# Tuning an antibody Fv against a putative ester cyclase

The target is a putative ester cyclase from the Terrabacteria group.

Target sequence: MSEELKAAAARMPTEVFNQGRLEVIDEVVHPDFVDHGTPWEGISNDREGLKAMVGAIRRAFPDLENTVNHVVAEGDLVAQHVTTRGTMLGELAGMPPTGKQATWDAMHLVRFRDGQIAEHWVVVDQLGMFQQLGFVQMSGQPQPA

Starting Fv, numbered sequentially along each chain: VH: QVQLQESGPGLVKPSETLSLTCTVSGFSITKFALHWVRQAPGKGLEWLGVINPFGVTYYNTPFTSRLTISVDTSKNQFSLKLSSVTAADTAVYYCARRHEFLDPHWGQGTLVTVSS VL: EIVLTQSPDFQSVTPKEKVTITCRASQSVSDELHWYQQKPDQSPKLLIKHASELESGIPSRFSGSGSGTDFTLTINSLEAEDAATYYCQQSGGEDRTFGQGTKLEIK

Structure prediction before any mutation:
């Protein structure tokens, strides 16, 4: 049971994000899915919003690669520790591509219902990601050109 | 509803600084990348630069030494300064917000003429 | 700097004809290529984003195709209201450059 849920959860960072297989979302994500961790303006918090966000991220980072480091499960919850690497070659959320490579960690938590992902929470190292991409500067450093 | 409006002097003397303000409503300027674009009379569109939600600017290469884009969050405004202008800087200047999940919005544009 | 070159610069067209405008990028922009329409004394209007995605509210006679360096805007069955100048614009580099424009006029 928990191994089946772990395997289903892992399809998101690997098959969906790494391989671009958006049809997998219809297989592993519940129709009533709610994303509690959507930070982007203009994206809905449902299954269609998830497809839109995956598409946008893959467009911004065409060489995107997730590595699933640790997976734990308890009851209907699965948590994944994921490291993501990519080069920003496309626009993301109105911000221009910088051509810079970034590596960042995230913790994803999902709750299953009827064998499908019904809810999602995430914590992302956003500050580290933004610093590497050139969106945020440390005090006293030159502004990128 | 989202609106952007350019304002500033319509006439600037050569060698002086062109200064424009874009006043926005219906959204917070701290959440979007904001652009300046210009169009010389009878010519095509020319992108000038962008400021991201964190205040980091990117300028089109020919303008890196003359252009400054800045924000005033208390007034929900962002601005453009272009130093050492010549007649070649005569154009309609647009401010714009573009976002891949939201409709793009442009101001109506303001003509700035550089003349003695 | 990524340079976008449009073709043709100008075209006089008859209503109901199919119109094709091309845009070539000096280096790959993947699918980060967008098409704008501009009528006289108006701000630009987005038609196509990400090479082929039709913007909401834009008539289905407009379509876009291409990736990498070669892109096409197509107007199937031109209407009188489509007389305008069309620009491609890329967001695949740190700058955002526009093509030089293609002016369409009605015969």
């Amino acid at each position: 049971m928990s191994e089946e849920l772990k395997a289903a959860a892992a399809r998101m960072p690997t098959e969906v994000f790494n391989q671009g297989r958006l049809e997998v979302i219809d297989e592993v994500v519940h129709p009533d899915f709610v994303d509690h961790g959507t930070p982007w303006e203009g994206i809905s918090n449902d299954r269609e919003g998830l497809k839109a966000m995956v598409g946008a991220i893959r467009r911004a980072f065409p060489d995107l690669e997730n590595t699933v480091n640790h997976v734990v499960a308890e009851g209907d919850l699965v948590a994944q520790h994921v490291t993501t690497r990519g080069t920003m070659l496309g626009e993301l959320a109105g911000m221009p591509p910088t051509g810079k490579q970034a590596t960042w960690d995230a913790m994803h938590l999902v709750r299953f219902r009827d064998g499908q992902i019904a809810e999602h929470w995430v914590v992302v190292d956003q500050l580290g990601m933004f610093q590497q991409l050139g969106f945020v500067q440390m005090s006293g450093q030159p502004q990128p050109a | 509803q989202v609106q952007l409006q350019e304002s500033g002097p319509g006439l600037v003397k050569p060698s002086e600084t062109l200064s424009l303000t874009c006043t926005v409503s219906g959204f917070s300027i701290t959440k979007f990348a904001l652009h300046w674009v210009r169009q010389a009379p009878g010519k095509g569109l020319e992108w000038l630069g962008v400021i991201n939600p964190f205040g980091v600017t990117y300028y089109n290469t020919p303008f890196t030494s003359r252009l400054t884009i800045s924000v005033d969050t208390s007034k929900n405004q962002f601005s453009l300064k272009l130093s050492s202008v010549t007649a070649a800087d005569t154009a309609v200047y647009y401010c714009a917000r573009r976002h891949e999940f939201l409709d793009p919005h442009w101001g109506q544009g303001t003509l700035v003429t550089v003349s003695s | 700097e990524i340079v976008l070159t449009q073709s043709p610069d100008f075209q006089s067209v008859t209503p109901k004809e199919k119109v094709t405008i091309t845009c070539r990028a000096s280096q790959s922009v993947s699918d980060e290529l967008h098409w704008y329409q501009q009528k006289p004394d108006q701000s630009p209007k987005l038609l196509i984003k990400h090479a082929s995605e039709l913007e909401s509210g834009i008539p289905s006679r407009f379509s876009g195709s291409g990736s990498g360096t070669d892109f096409t805007l197509t107007i199937n069955s031109l209407e009188a209201e489509d007389a305008a100048t069309y620009y491609c614009q890329q967001s695949g580099g740190e700058d955002r450059t526009f093509g030089q424009g293609t002016k369409l006029e009605i015969k």

All structures and binding effects here are computed predictions, so experiments might show something different.

## 1. Heavy-chain V56T

Heavy-chain V56T is predicted to be neutral. In the starting design, Val56 of CDR-H2 rests against the target's Phe135. Threonine, similar in shape but carrying a hydroxyl, forms a hydrogen bond with that residue's backbone instead. The exchange appears roughly even, and the starting design remains the parent sequence.

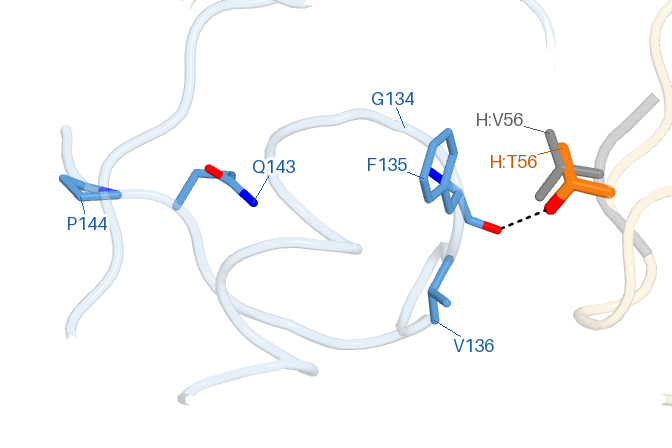
Heavy-chain V56T, with the old side chain in gray, the new one in orange and target residues, including Phe135 and Val136, in blue. Each close-up shows one of several predicted models, with close polar atoms joined by dashes; the text counts only contacts that most of the models share.

## 2. Heavy-chain F54L

With heavy-chain F54L, predicted binding is weaker. Phe54, in CDR-H2, nestles against a hydrophobic patch formed by the target's Phe130, Phe135 and Val136. Leucine is also hydrophobic, but may be a poor stand-in for a flat ring among aromatic neighbors. The mutant cannot be placed reliably on the target, so its contacts are unknown. Phe54 stays.

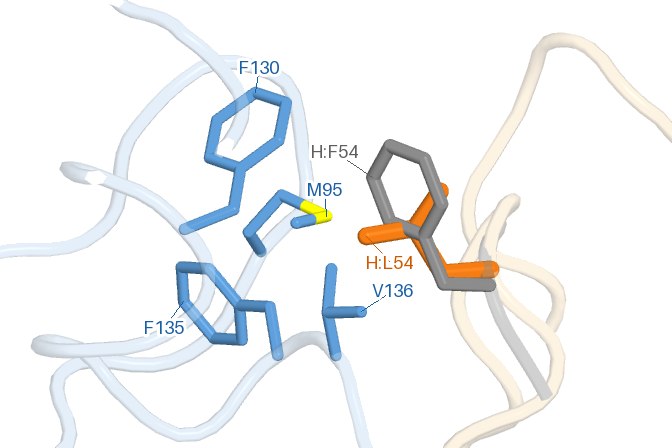
Heavy-chain F54L beside the target's Met95, Phe130, Phe135 and Val136.

## 3. Heavy-chain F54V

The heavy-chain F54V mutant scores below the parent sequence. Valine is shorter than leucine and probably cannot span the patch that phenylalanine covers, although there is no trustworthy model of this complex to confirm that. The substitution is dropped.

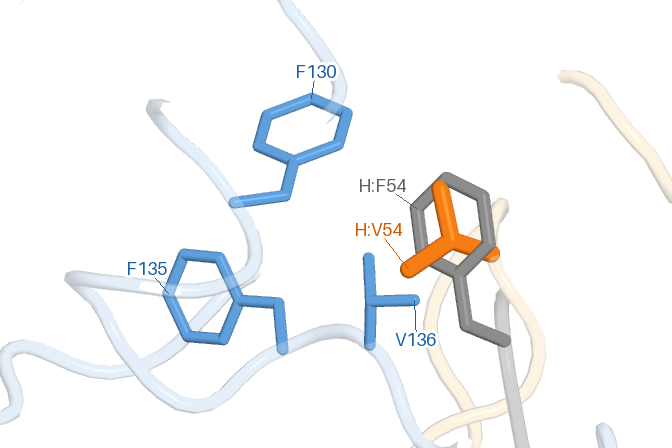
Heavy-chain F54V with the target's Phe130, Phe135 and Val136.

## 4. Heavy-chain K31Y

Heavy-chain K31Y is predicted to be deleterious. Lys31 in CDR-H1 lies against the target's Glu41 and forms a salt bridge with it. Tyrosine has no positive charge to offer, which could explain the loss, but the mutant's binding geometry is uncertain. Lys31 is retained.

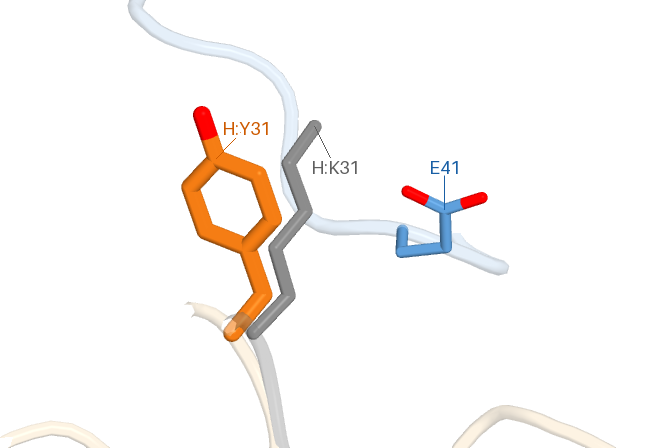
Heavy-chain K31Y and the target's Glu41.

## 5. Light-chain H50W

Predicted affinity rises with light-chain H50W. Both the old and the new side chain at this CDR-L2 position lean on the target's Arg59. Tryptophan's larger, electron-rich ring is generally a good partner for arginine, so it may make more of the same contact. Elsewhere, heavy-chain Val50 gains contact with the target's Met95. This mutant becomes the parent sequence.

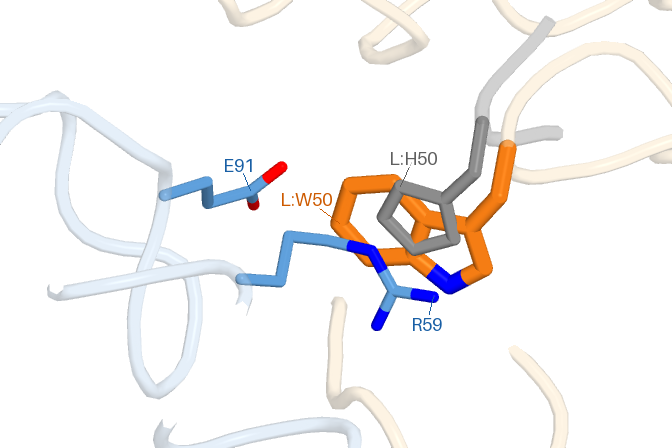
Light-chain H50W with the target's Arg59 and Glu91.

## 6. Light-chain E32Y

When light-chain E32Y is added, the modelled interaction gets stronger. Glu32 in CDR-L1 touches the target's Arg59 and Gly90 and hydrogen-bonds to the backbone of its Glu91, but this puts like charges close together. Tyrosine keeps the packing, extends it to the target's Leu89 and bonds to the Arg59 backbone instead.

Broader packing and relief from repulsion may both contribute. Other contacts rearrange, including the loss of a hydrogen bond from light-chain Ser91 to the target's Glu91. The parent sequence now carries light-chain E32Y/H50W.

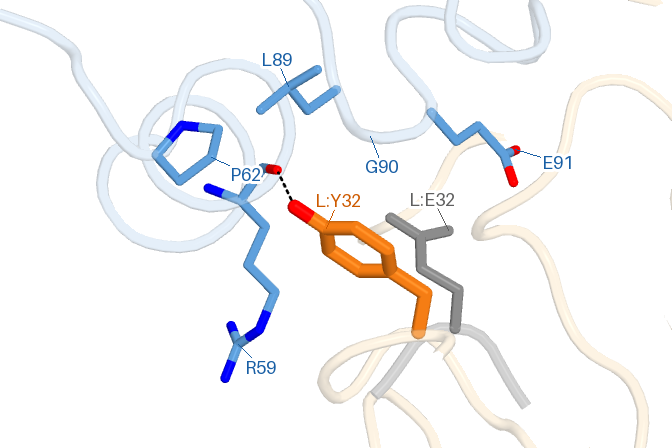
Light-chain E32Y among the target's Arg59, Leu89, Gly90 and Glu91.

## 7. Heavy-chain V56T

On the updated parent sequence, heavy-chain V56T is predicted to be deleterious. Val56 now touches the target's Val136 as well as Phe135, and threonine again trades packing for a hydrogen bond to the Phe135 backbone. There may be more hydrophobic contact to lose than in the starting design, where the same substitution is neutral. Val56 is kept.

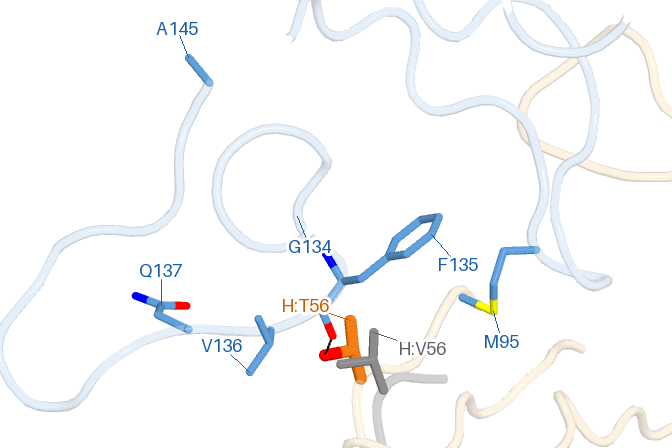
Heavy-chain V56T near the target's Met95, Gly134, Phe135 and Val136.

## 8. Light-chain W50V

Predicted affinity falls with light-chain W50V. Where tryptophan lies against the target's Arg59, valine only grazes it. The antibody also shifts on the target, and light-chain Tyr32 loses touch with the target's Leu89. This supports the idea that position 50 benefits from a broad ring, and Trp50 remains.

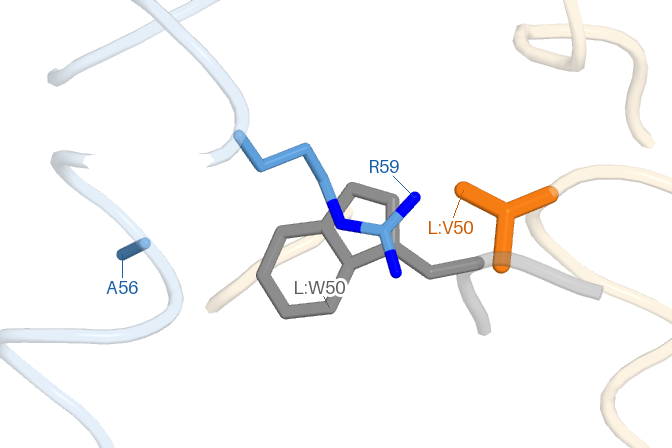
Light-chain W50V beside the target's Ala56 and Arg59.

## 9. Heavy-chain V56I

The heavy-chain V56I mutant scores about level with the parent sequence. Isoleucine keeps valine's contacts with the target's Phe135 and Val136 and also reaches Met95 and Phe130. However, heavy-chain Phe54 parts from the target's Val136, and heavy-chain His99 from its Ala93. The gains and losses may cancel, and the parent sequence is unchanged.

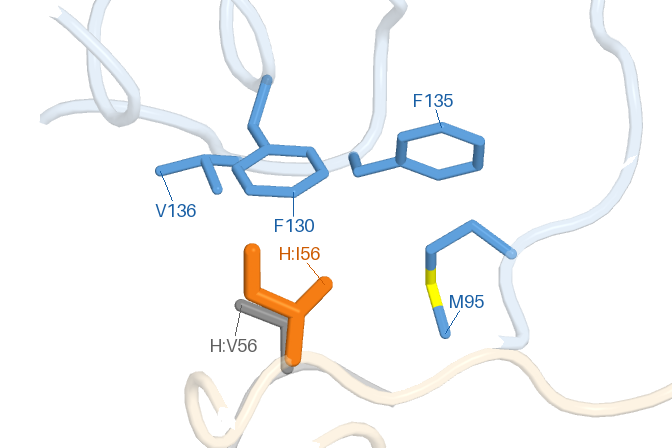
Heavy-chain V56I, with the old binder laid onto the new pose, near the target's Met95, Phe130, Phe135 and Val136.

## 10. Heavy-chain F54V

With heavy-chain F54V on the current parent sequence, predicted binding is much weaker. Phenylalanine sits against the target's Phe130 and Val136, whereas valine makes only a glancing contact with Phe135. The short side chain seems to leave this hydrophobic patch largely uncovered, and it is not carried forward.

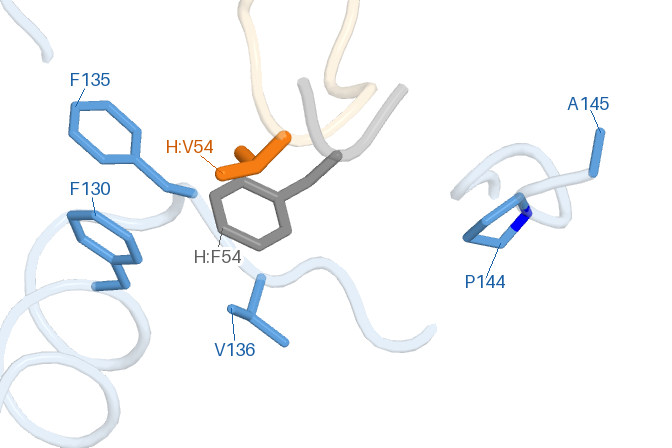
Heavy-chain F54V alongside the target's Phe130, Phe135 and Val136.

## 11. Heavy-chain F54N

Heavy-chain F54N scores far below the parent sequence. A small, polar amide is probably ill suited to replace a ring against the target's Phe130 and Val136. That reading rests on chemistry, since no dependable bound structure emerges for the mutant. Phe54 stays in place.

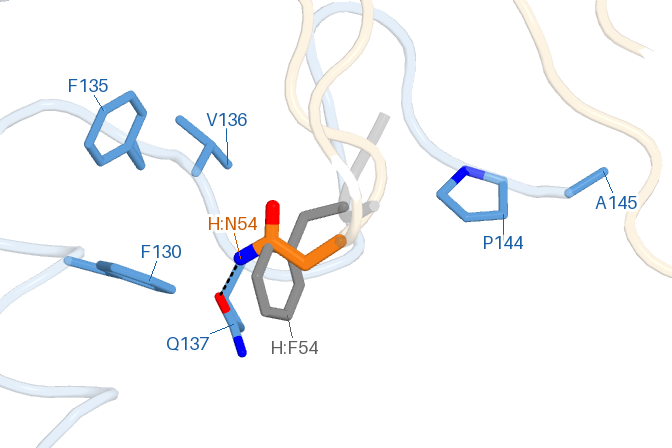
Heavy-chain F54N with the target's Phe130, Phe135, Val136 and Gln137.

## 12. Light-chain Y32N

The modelled interaction gets much weaker with light-chain Y32N. Tyrosine's packing against the target's Arg59, Leu89 and Gly90 dwindles to faint contact, and its backbone hydrogen bond disappears. Light-chain Asp31 also loses its salt bridge to the target's Arg59. Asparagine is uncharged too, so tyrosine's advantage probably involves its size and reach, beyond the removal of a negative charge. Tyr32 is retained.

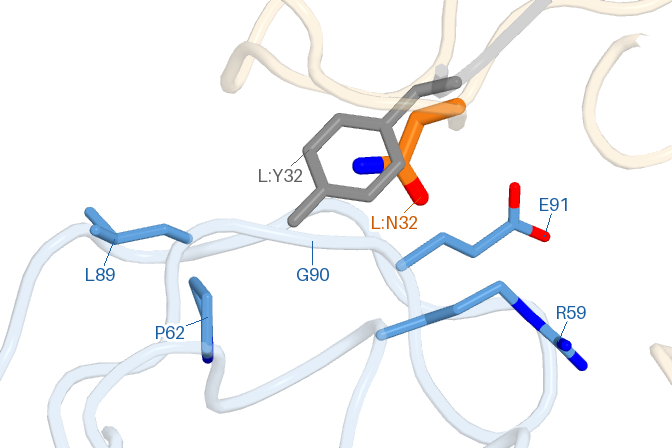
Light-chain Y32N among the target's Arg59, Leu89, Gly90 and Glu91.

## 13. Heavy-chain N52L

Heavy-chain N52L is predicted to be deleterious. Asn52 in CDR-H2 touches the target's Met95 and hydrogen-bonds to the backbone of its Phe135. Leucine contacts both, along with the target's Pro96, but its side chain cannot form that bond. The added packing apparently fails to compensate, so Asn52 is kept.

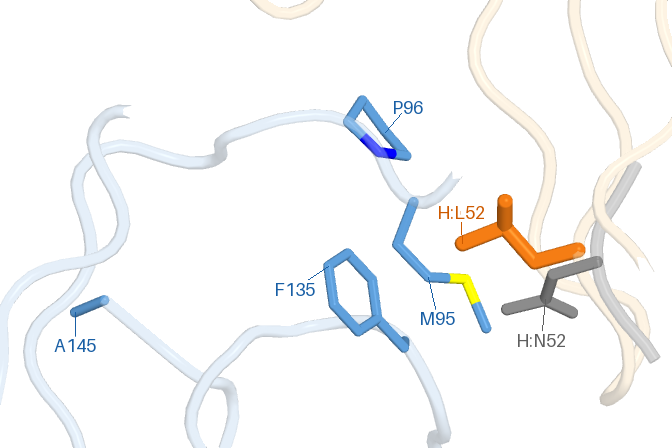
Heavy-chain N52L near the target's Met95, Pro96 and Phe135.

## 14. Light-chain R96W

Light-chain R96W is predicted to be beneficial. Arg96 in CDR-L3 forms a salt bridge with the target's Glu91 and a hydrogen bond to the backbone of its Gly94. Tryptophan gives these up and settles against the target's Glu91, Met95 and Pro96.

Heavy-chain Trp47 and Val50 also close in on that proline, and heavy-chain His35 picks up a hydrogen bond to the Gly94 backbone, though CDR-H3 loses some packing with the target's Leu92 and Ala93. Because heavy-chain Arg98 supplies a salt bridge to Glu91, the hydrophobic contact may come at little polar cost. The substitution is carried forward.

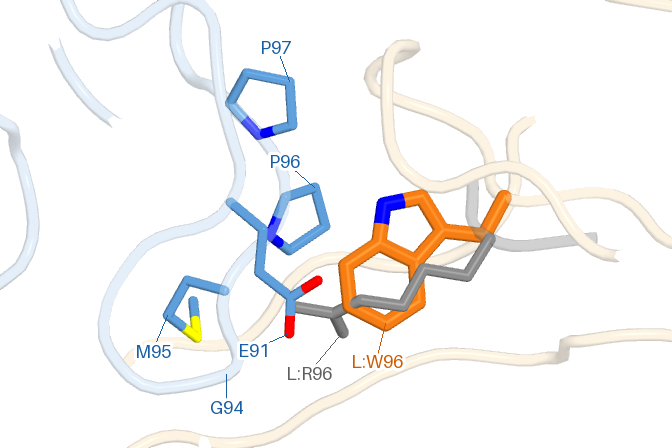
Light-chain R96W with the target's Glu91, Gly94, Met95 and Pro96.

## The resulting design

The best design is light-chain E32Y/H50W/R96W with an unchanged heavy chain. Its predicted binding is much stronger than that of the starting Fv, and its interface is modelled with confidence.

Final sequence: VH: QVQLQESGPGLVKPSETLSLTCTVSGFSITKFALHWVRQAPGKGLEWLGVINPFGVTYYNTPFTSRLTISVDTSKNQFSLKLSSVTAADTAVYYCARRHEFLDPHWGQGTLVTVSS VL: EIVLTQSPDFQSVTPKEKVTITCRASQSVSDYLHWYQQKPDQSPKLLIKWASELESGIPSRFSGSGSGTDFTLTINSLEAEDAATYYCQQSGGEDWTFGQGTKLEIK

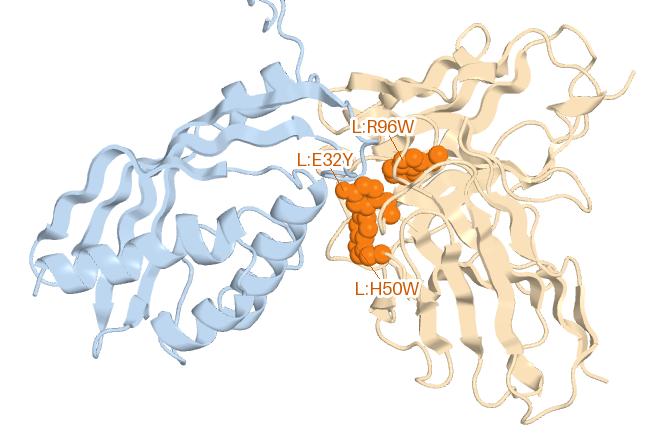
The whole final complex, with the target in pale blue, the binder in pale orange and side chains that differ from the start as orange spheres.

## What this target wants from a binder

The predictions favor large aromatic side chains at key positions: light-chain Trp50 against the target's Arg59, light-chain Tyr32 across its Arg59, Leu89 and Gly90, light-chain Trp96 against its Met95 and Pro96, and heavy-chain Phe54 on its Phe130 and Val136. Heavy-chain Phe101 covers another patch around the target's Trp40 and Ile43, though no mutant tests it.

Selected polar residues appear to matter too. On the heavy chain, asparagine is favored over leucine at position 52, and lysine over tyrosine at 31. The final model pairs the target's Arg59 with light-chain Asp31 and Glu53, and its Glu91 with heavy-chain Arg98. Heavy-chain position 56 accepts valine or isoleucine, while threonine is neutral at best.

The predictions argue against shrinking the aromatic anchors, placing a negative charge beside the target's Glu91, or trading the hydrogen bond of heavy-chain Asn52 for extra packing.